Interviewer: The target is an Immunity protein 63 domain-containing protein from Mycobacteriaceae, possibly a single domain of it.

Target sequence: MTSDFVADVESRIGPLLEKIGFAVDEIDDSPDKGGLERNIIYYRSRDCKLQIYYYRREGEINCMIAPLDASNEFGLDSKKWHFINHFSKKPDIPPKERLKLAIAEMQSYDNRLDWLRDRIAKHYEAAHTGILEKYGSPD

Starting minibinder: DFRLPNLEGYTKDEIIEEVHRAFRRIRRAYRRRGRLSGEDRAEKLEDMIDIIAEAAEYNPEVLDFLISRLMGIIRRLPDQ

The predicted pose of the binder on its target:
Amino acid sequence: MTSDFVADVESRIGPLLEKIGFAVDEIDDSPDKGGLERNIIYYRSRDCKLQIYYYRREGEINCMIAPLDASNEFGLDSKKWHFINHFSKKPDIPPKERLKLAIAEMQSYDNRLDWLRDRIAKHYEAAHTGILEKYGSPD
Amino acid sequence: DFRLPNLEGYTKDEIIEEVHRAFRRIRRAYRRRGRLSGEDRAEKLEDMIDIIAEAAEYNPEVLDFLISRLMGIIRRLPDQ
């Protein structure tokens, strides 16, 4: 039985991921250590991995990227999984202003998965290049 | 109201963990208010912003990670 989160991600983000060469690799619906819901969808392309997760303990939805040889594991517990925007240029403005811009951006969306889809589309090229530069290209 | 302990000498990972602890305290405090107004949600976000900014004063390297976490946590405010 597919969770509502997995179905929503497939509907709203799946077409983008397929277009850039990803297929679902694994779905992990195991709860976190405290027994709260956690859903992770792992995707695999020819040369890197993505994960999209729902983490109920924090109320969080997010996307991370990793090299192909990274284990499929919750990205917040990993050194090889990085947020999709990690390798993008950062705004050259003070920290609180960066935070306020980030909040305003997220708050302009009615649906957090639409925000996440657009975020993946915006940052994937830099993240893909960054992962390959940092960890090397797979064979 | 919400503050980090003295984090002098903490590693990047330890600072992030203390921020997560502070977020849980913030969440608990606002949950005790019952149903949150738009003003309550804005106040909660300001408290979380202040915690991240405080952490970045100890170690600027945590900033990008914590901003990414916050963006994934926040929700659309219904009364904007």
């Amino acid at each position: 039985m597919t969770s509502d989160f997995v179905a929503d991600v497939e509907s709203r983000i799946g077409p983008l991921l397929e277009k850039i060469g990803f297929a679902v690799d694994e779905i992990d619906d195991s709860p976190d250590k405290g027994g709260l819901e956690r859903n992770i969808i792992y995707y695999r392309s020819r040369d890197c991995k993505l994960q999209i997760y729902y983490y109920r303990r924090e109320g969080e939805i997010n996307c991370m990227i990793a090299p192909l040889d990274a284990s499929n594991e919750f990205g917040l517990d990993s050194k090889k999984w990085h947020f999709i925007n990690h390798f993008s240029k950062k705004p050259d403005i003070p920290p609180k202003e960066r935070l306020k811009l980030a909040i305003a951006e997220m708050q302009s969306y009615d649906n957090r998965l639409d925000w996440l889809r657009d975020r993946i589309a915006k940052h994937y090229e830099a993240a893909h290049t960054g992962i390959l530069e940092k960890y090397g290209s797979p064979d | 109201d919400f503050r980090l302990p003295n984090l002098e000498g903490y590693t990047k990972d330890e600072i992030i963990e203390e921020v997560h602890r502070a977020f849980r305290r913030i969440r608990r405090a606002y949950r005790r208010r019952g149903r949150l107004s738009g003003e309550d949600r804005a106040e909660k976000l300001e408290d979380m912003i202040d915690i991240i900014a405080e952490a970045a004063e100890y170690n600027p390297e945590v900033l990008d990670f914590l901003i990414s976490r916050l963006m994934g946590i926040i929700r659309r405010l219904p009364d904007q």

How does this 80-residue design sit?

Designer: Mostly on its second and third helices. On helix 2, L45, I49 and I52 cover a hydrophobic patch at target L99 and I103. On helix 3, D64 pairs with target R98, S68 hydrogen-bonds to target N62 and N85, and R69 pairs with target E60. All structures and binding outcomes here are predictions from a modeled interface, not measurements.

Interviewer: What happens with F23L/F65Y?

Designer: It scores above the start and becomes the baseline. Position 23, on helix 1, has no lasting target contact with either side chain. On helix 3, F65 lies against target L76 and F83, while tyrosine keeps only F83. The contacts don't explain the gain, and neither substitution can be credited alone.

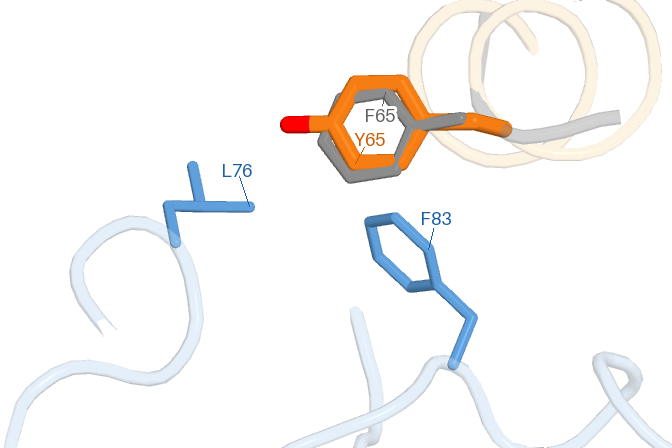
F65Y beside target L76 and F83, with the old side chain gray, the new one orange and target residues blue. Dashes in these pictures mark polar contacts in a single prediction; the discussion ignores those that don't recur across predictions.

Interviewer: And R69K?

Designer: That is expected to reduce affinity. Lysine preserves the salt bridge to target E60 but gives up arginine's packing against target L76 and F83. Charge alone seems insufficient here, perhaps because arginine's broad, flat guanidinium group also offers a packing surface.

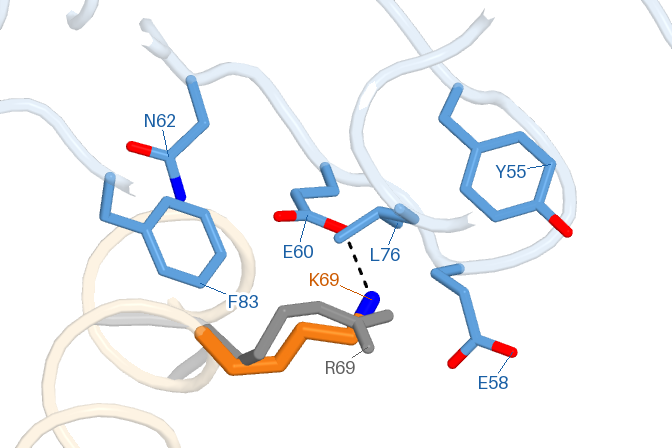
R69K with target Y55, E58, E60, N62, L76 and F83.

Interviewer: What about D50N, on helix 2?

Designer: It scores level with the baseline, so D50 stays. The salt bridge to target K96 becomes a hydrogen bond, suggesting that a neutral polar partner serves that lysine about as well.

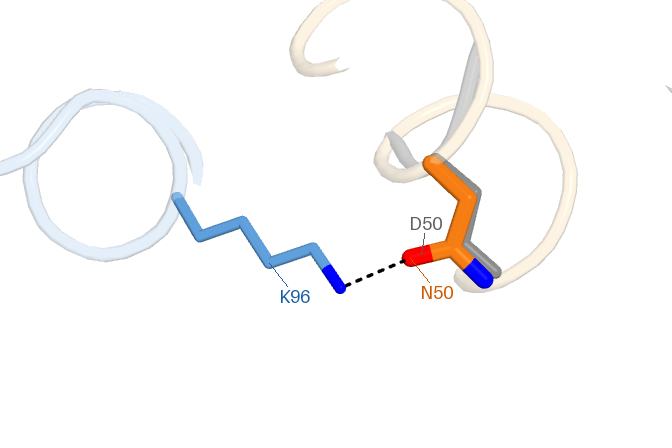
D50N next to target K96.

Interviewer: How does I52W/Y65I/M71V fare?

Designer: It scores far below the baseline. W52 still touches target L99, but I65 loses target F83. The short, branched V71 meets target M106, where methionine reaches A102, E105 and W115. The binder shifts, and its G72 loses backbone hydrogen bonds to target I61 and R112. Valine and isoleucine are less helix-friendly than methionine, which may contribute, but no single cause is isolated.

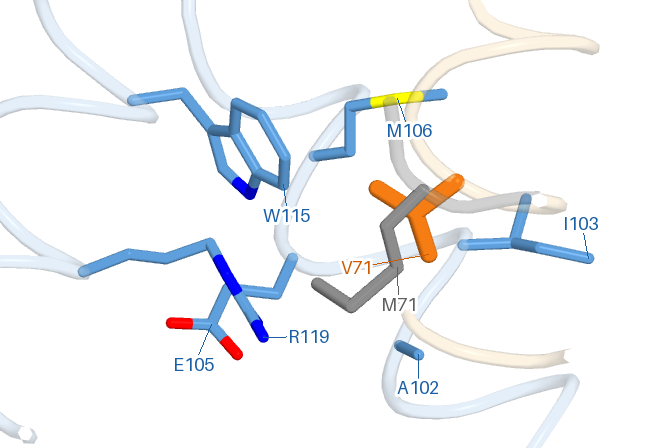
M71V among target A102, I103, E105, M106, W115 and R119.

Interviewer: What does R27L/D64E/I73A do?

Designer: It is expected to reduce affinity sharply. On helix 1, leucine cannot keep R27's salt bridge to target E58, and trimming binder I73 removes packing on that same glutamate. E64 still pairs with target R98 but lacks the bridge to K90 that D64 makes in the baseline. These losses may add up, despite a new bridge from binder E46 to target K100.

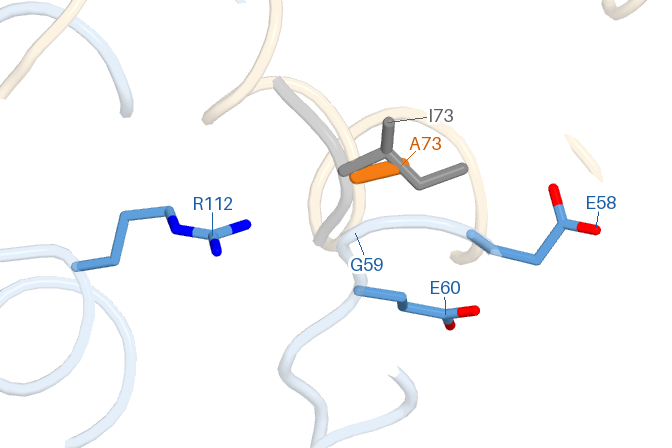
I73A with target E58, G59, E60 and R112.

Interviewer: And L63I, on helix 3?

Designer: Predicted affinity is about unchanged, and leucine stays. Isoleucine keeps target P95 but loses R98. The binder repositions, bringing its L70 against target A102 and M106 while its R27 leaves target E58, so gains and losses may cancel.

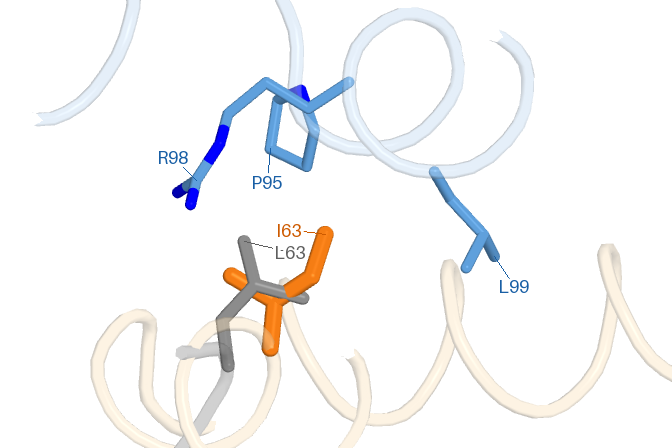
L63I beside target P95, R98 and L99.

Interviewer: What comes of L63A/R69Y?

Designer: This design scores far below the baseline. The small A63 retains target P95 but no longer reaches R98. Y69 still lies against target L76 and F83 and adds a hydrogen bond to E58, but being neutral, it cannot form the salt bridge to E60. Either substitution could contribute.

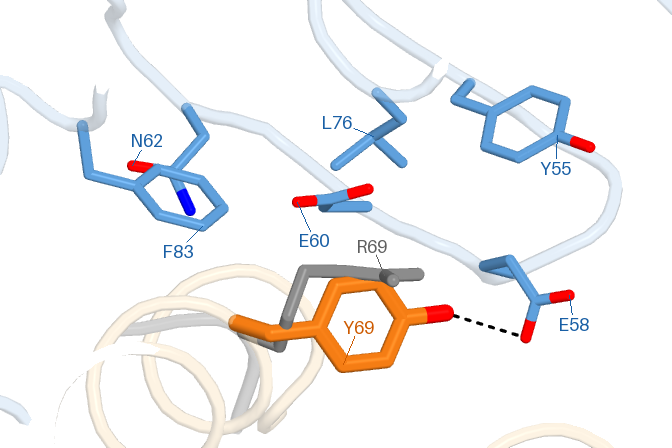
R69Y, in the L63A/R69Y design, with target Y55, E58, E60, N62, L76 and F83.

Interviewer: How about L63F/D64F/G72K?

Designer: A large reduction in affinity is expected. The binder has no reliable modeled placement, so I can only reason from the baseline. F64 removes the charge that pairs with target K90 and R98, F63 adds bulk next door, and K72 puts a long side chain where the binder's backbone closely approaches target I61.

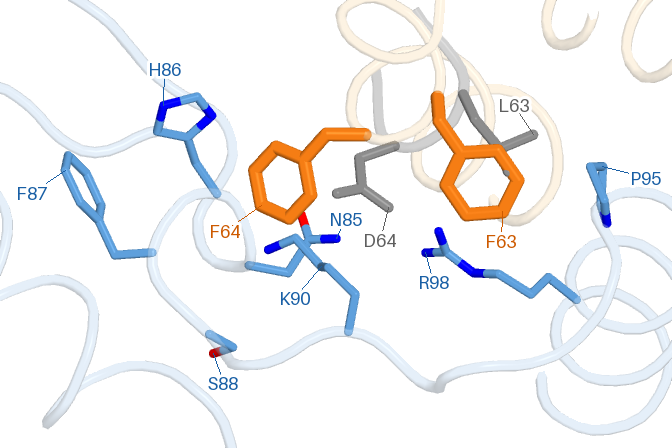
D64F and L63F laid onto the baseline pose, near target N85, K90, P95 and R98.

Interviewer: And L45M/D64Y?

Designer: It scores far below the baseline too. M45 loses leucine's contact with target I103. Y64 abandons the salt bridges to target K90 and R98 and lies against N85, W115 and R119, hydrogen-bonding to the last. The binder moves, and its L63 leaves target P95. Losing the acidic anchor is a plausible cause, though L45M may share the blame.

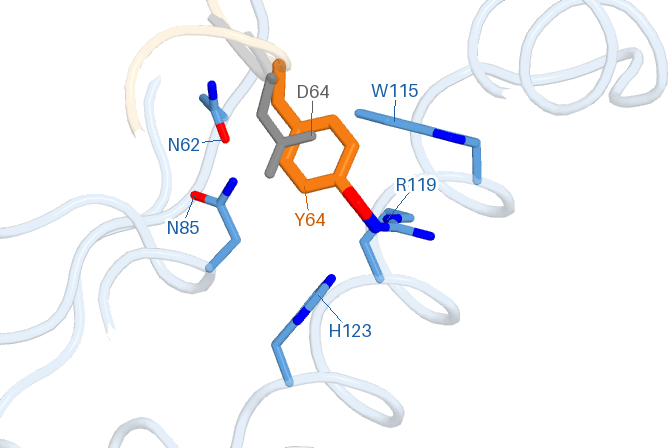
D64Y with target N62, N85, W115, R119 and H123, the old binder laid onto the new pose.

Interviewer: What does R69Y do by itself?

Designer: It scores below the baseline. Tyrosine hydrogen-bonds to target E58 and touches E60, but the salt bridge is gone, as is the packing on target L76 and F83. The drop is smaller than with L63A/R69Y, which suggests that alanine adds its own cost there.

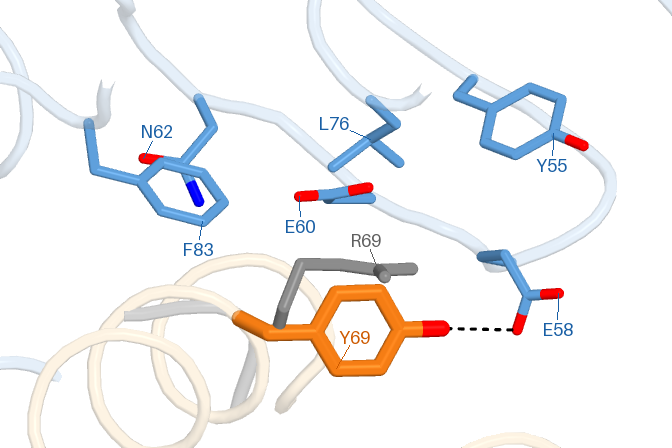
R69Y alone, with target Y55, E58, E60, N62, L76 and F83.

Interviewer: Where does L45F/S68H/R69H land?

Designer: Its score falls far below the baseline, with no trustworthy pose to inspect. In the baseline, the small S68 fits against target F83 and hydrogen-bonds to N62, N85 and R119, so histidine may crowd it. The mostly neutral H69 is probably a poor partner for target E60, and F45 adds bulk by target I103.

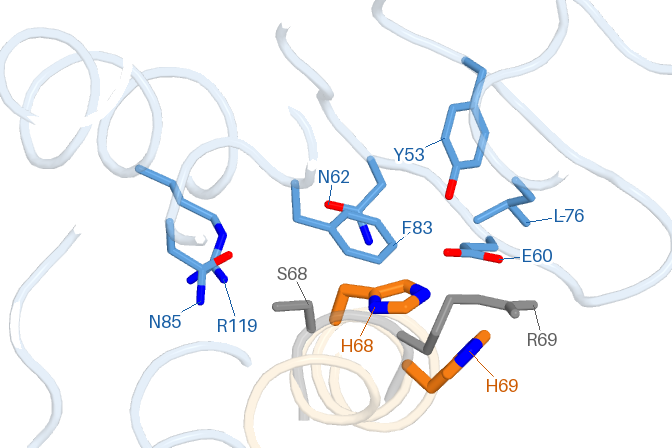
S68H and R69H laid onto the baseline pose, near target E60, N62, L76, F83, N85 and R119.

Interviewer: And L63Q/S68R?

Designer: The pair is expected to reduce affinity greatly. Again the placement is uncertain. Glutamine puts a polar group where leucine rests on target P95 and R98, and arginine is much larger than serine. Crowding at binder position 68 would fit both this and the histidine design, though neither isolates it.

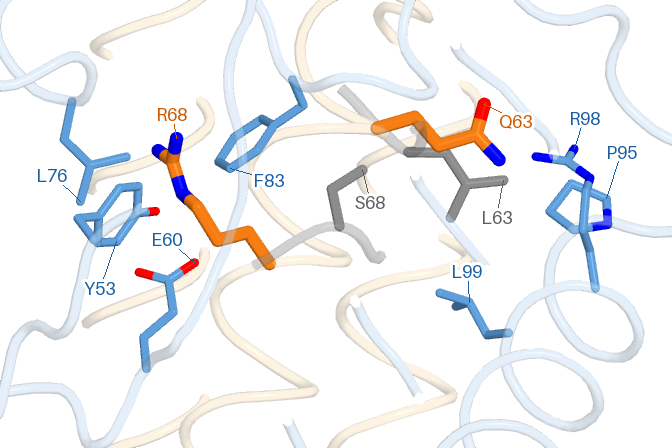
S68R and L63Q with target Y53, E60, L76, F83, P95, R98 and L99.

Interviewer: What about R27K/L63E/M71Q?

Designer: It scores on a par with the baseline and is not kept. K27 loses target E58. As the binder shifts, its E63 takes over D64's packing on target K90 and bridge to R98. Q71 keeps target W115 and gains hydrogen bonds to R112 and the I61 backbone. The new polar contacts may offset the losses.

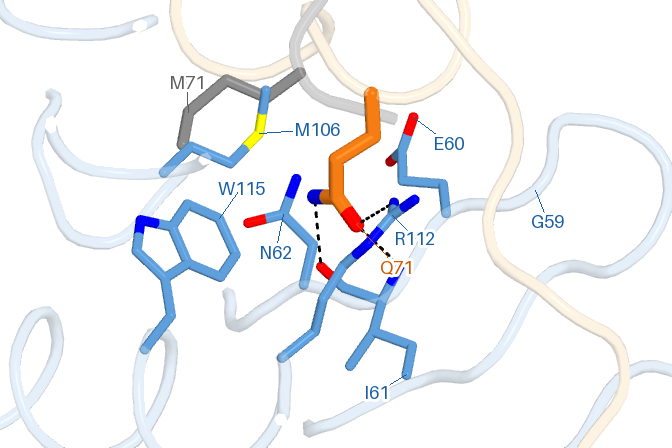
M71Q near target E60, I61, M106, R112 and W115, the old binder laid onto the new pose.

Interviewer: And M71D?

Designer: That is expected to enhance affinity, and it joins F23L/F65Y in the baseline. Aspartate gives up target A102 and E105, keeps W115, touches M106, accepts a hydrogen bond from the I61 backbone and forms a salt bridge with R112. Binder G72 loses its own bonds to I61 and R112, and binder R27 leaves target E58, while binder L70 gains target A102. A charged partner for R112 plausibly outweighs what is lost.

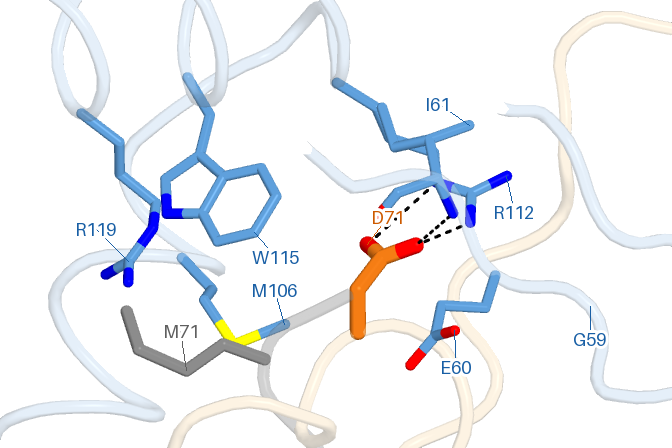
M71D among target G59, E60, I61, M106, R112, W115 and R119.

Interviewer: What does K44M do, on helix 2?

Designer: It leaves predicted affinity about where it is, so the baseline stands. Neither side chain steadily engages the target. Binder R76 picks up target G59, with no evident benefit.

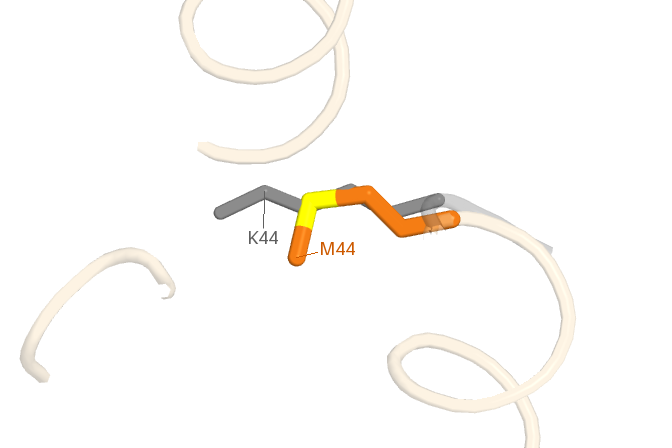
K44M, with no target residue near enough to draw.

Interviewer: And K44M/M48L/P78F?

Designer: This design scores above the baseline and replaces it. L48, on helix 2, only grazes target I103, while position 44 and position 78, on helix 3, make no lasting contact before or after. The contacts explain little. Replacing proline might steady the helix, or leucine might improve the binder's own packing, but neither effect is isolated.

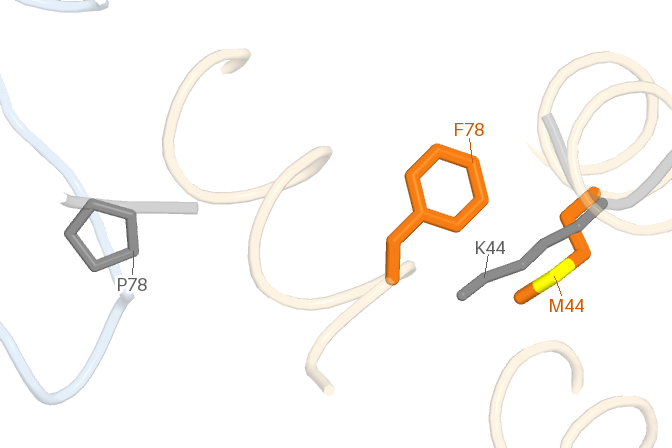
P78F and K44M, the old binder laid onto the new pose, with no target residue near enough to draw.

Interviewer: Which design is best overall?

Designer: That one, carrying F23L/K44M/M48L/F65Y/M71D/P78F. It scores far above the start, and its interface is predicted with confidence.

Its sequence: DFRLPNLEGYTKDEIIEEVHRALRRIRRAYRRRGRLSGEDRAEMLEDLIDIIAEAAEYNPEVLDYLISRLDGIIRRLFDQ

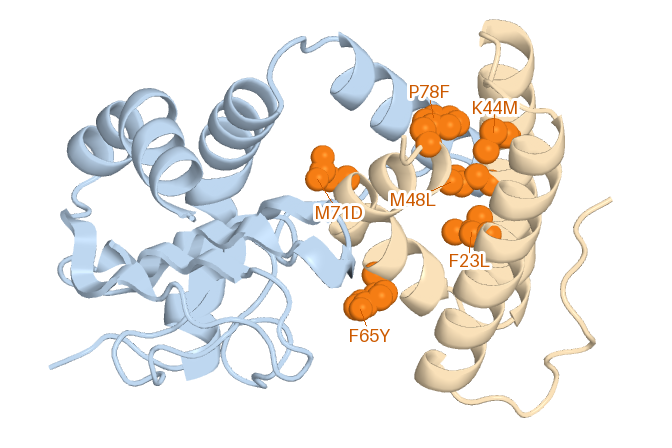
The whole final complex, target pale blue and binder pale orange, with side chains that differ from the start as orange spheres.

Interviewer: So what does this target want from a binder?

Designer: The predictions favor hydrophobic packing bordered by well-placed charges. Aliphatic side chains at binder positions 45, 49, 52, 63, 67, 70 and 74 cover the target helix from P95 to M106. Single substitutions give the clearest advice: aspartate at 71 to meet target R112 and the I61 backbone, and arginine at 69 to pair with target E60 while resting on L76 and F83. Position 50 accepts aspartate or asparagine opposite target K96, and 63 accepts leucine or isoleucine.

Less directly, the combined substitutions favor an acid at or beside binder position 64 for target R98, a small hydrogen-bonding residue at 68, and an aromatic ring at 65 against target F83. The predictions argue against lysine or tyrosine at 69 and, more tentatively, against aromatics at 64, bulk at 68 or 72, valine at 71 and alanine at 63 or 73.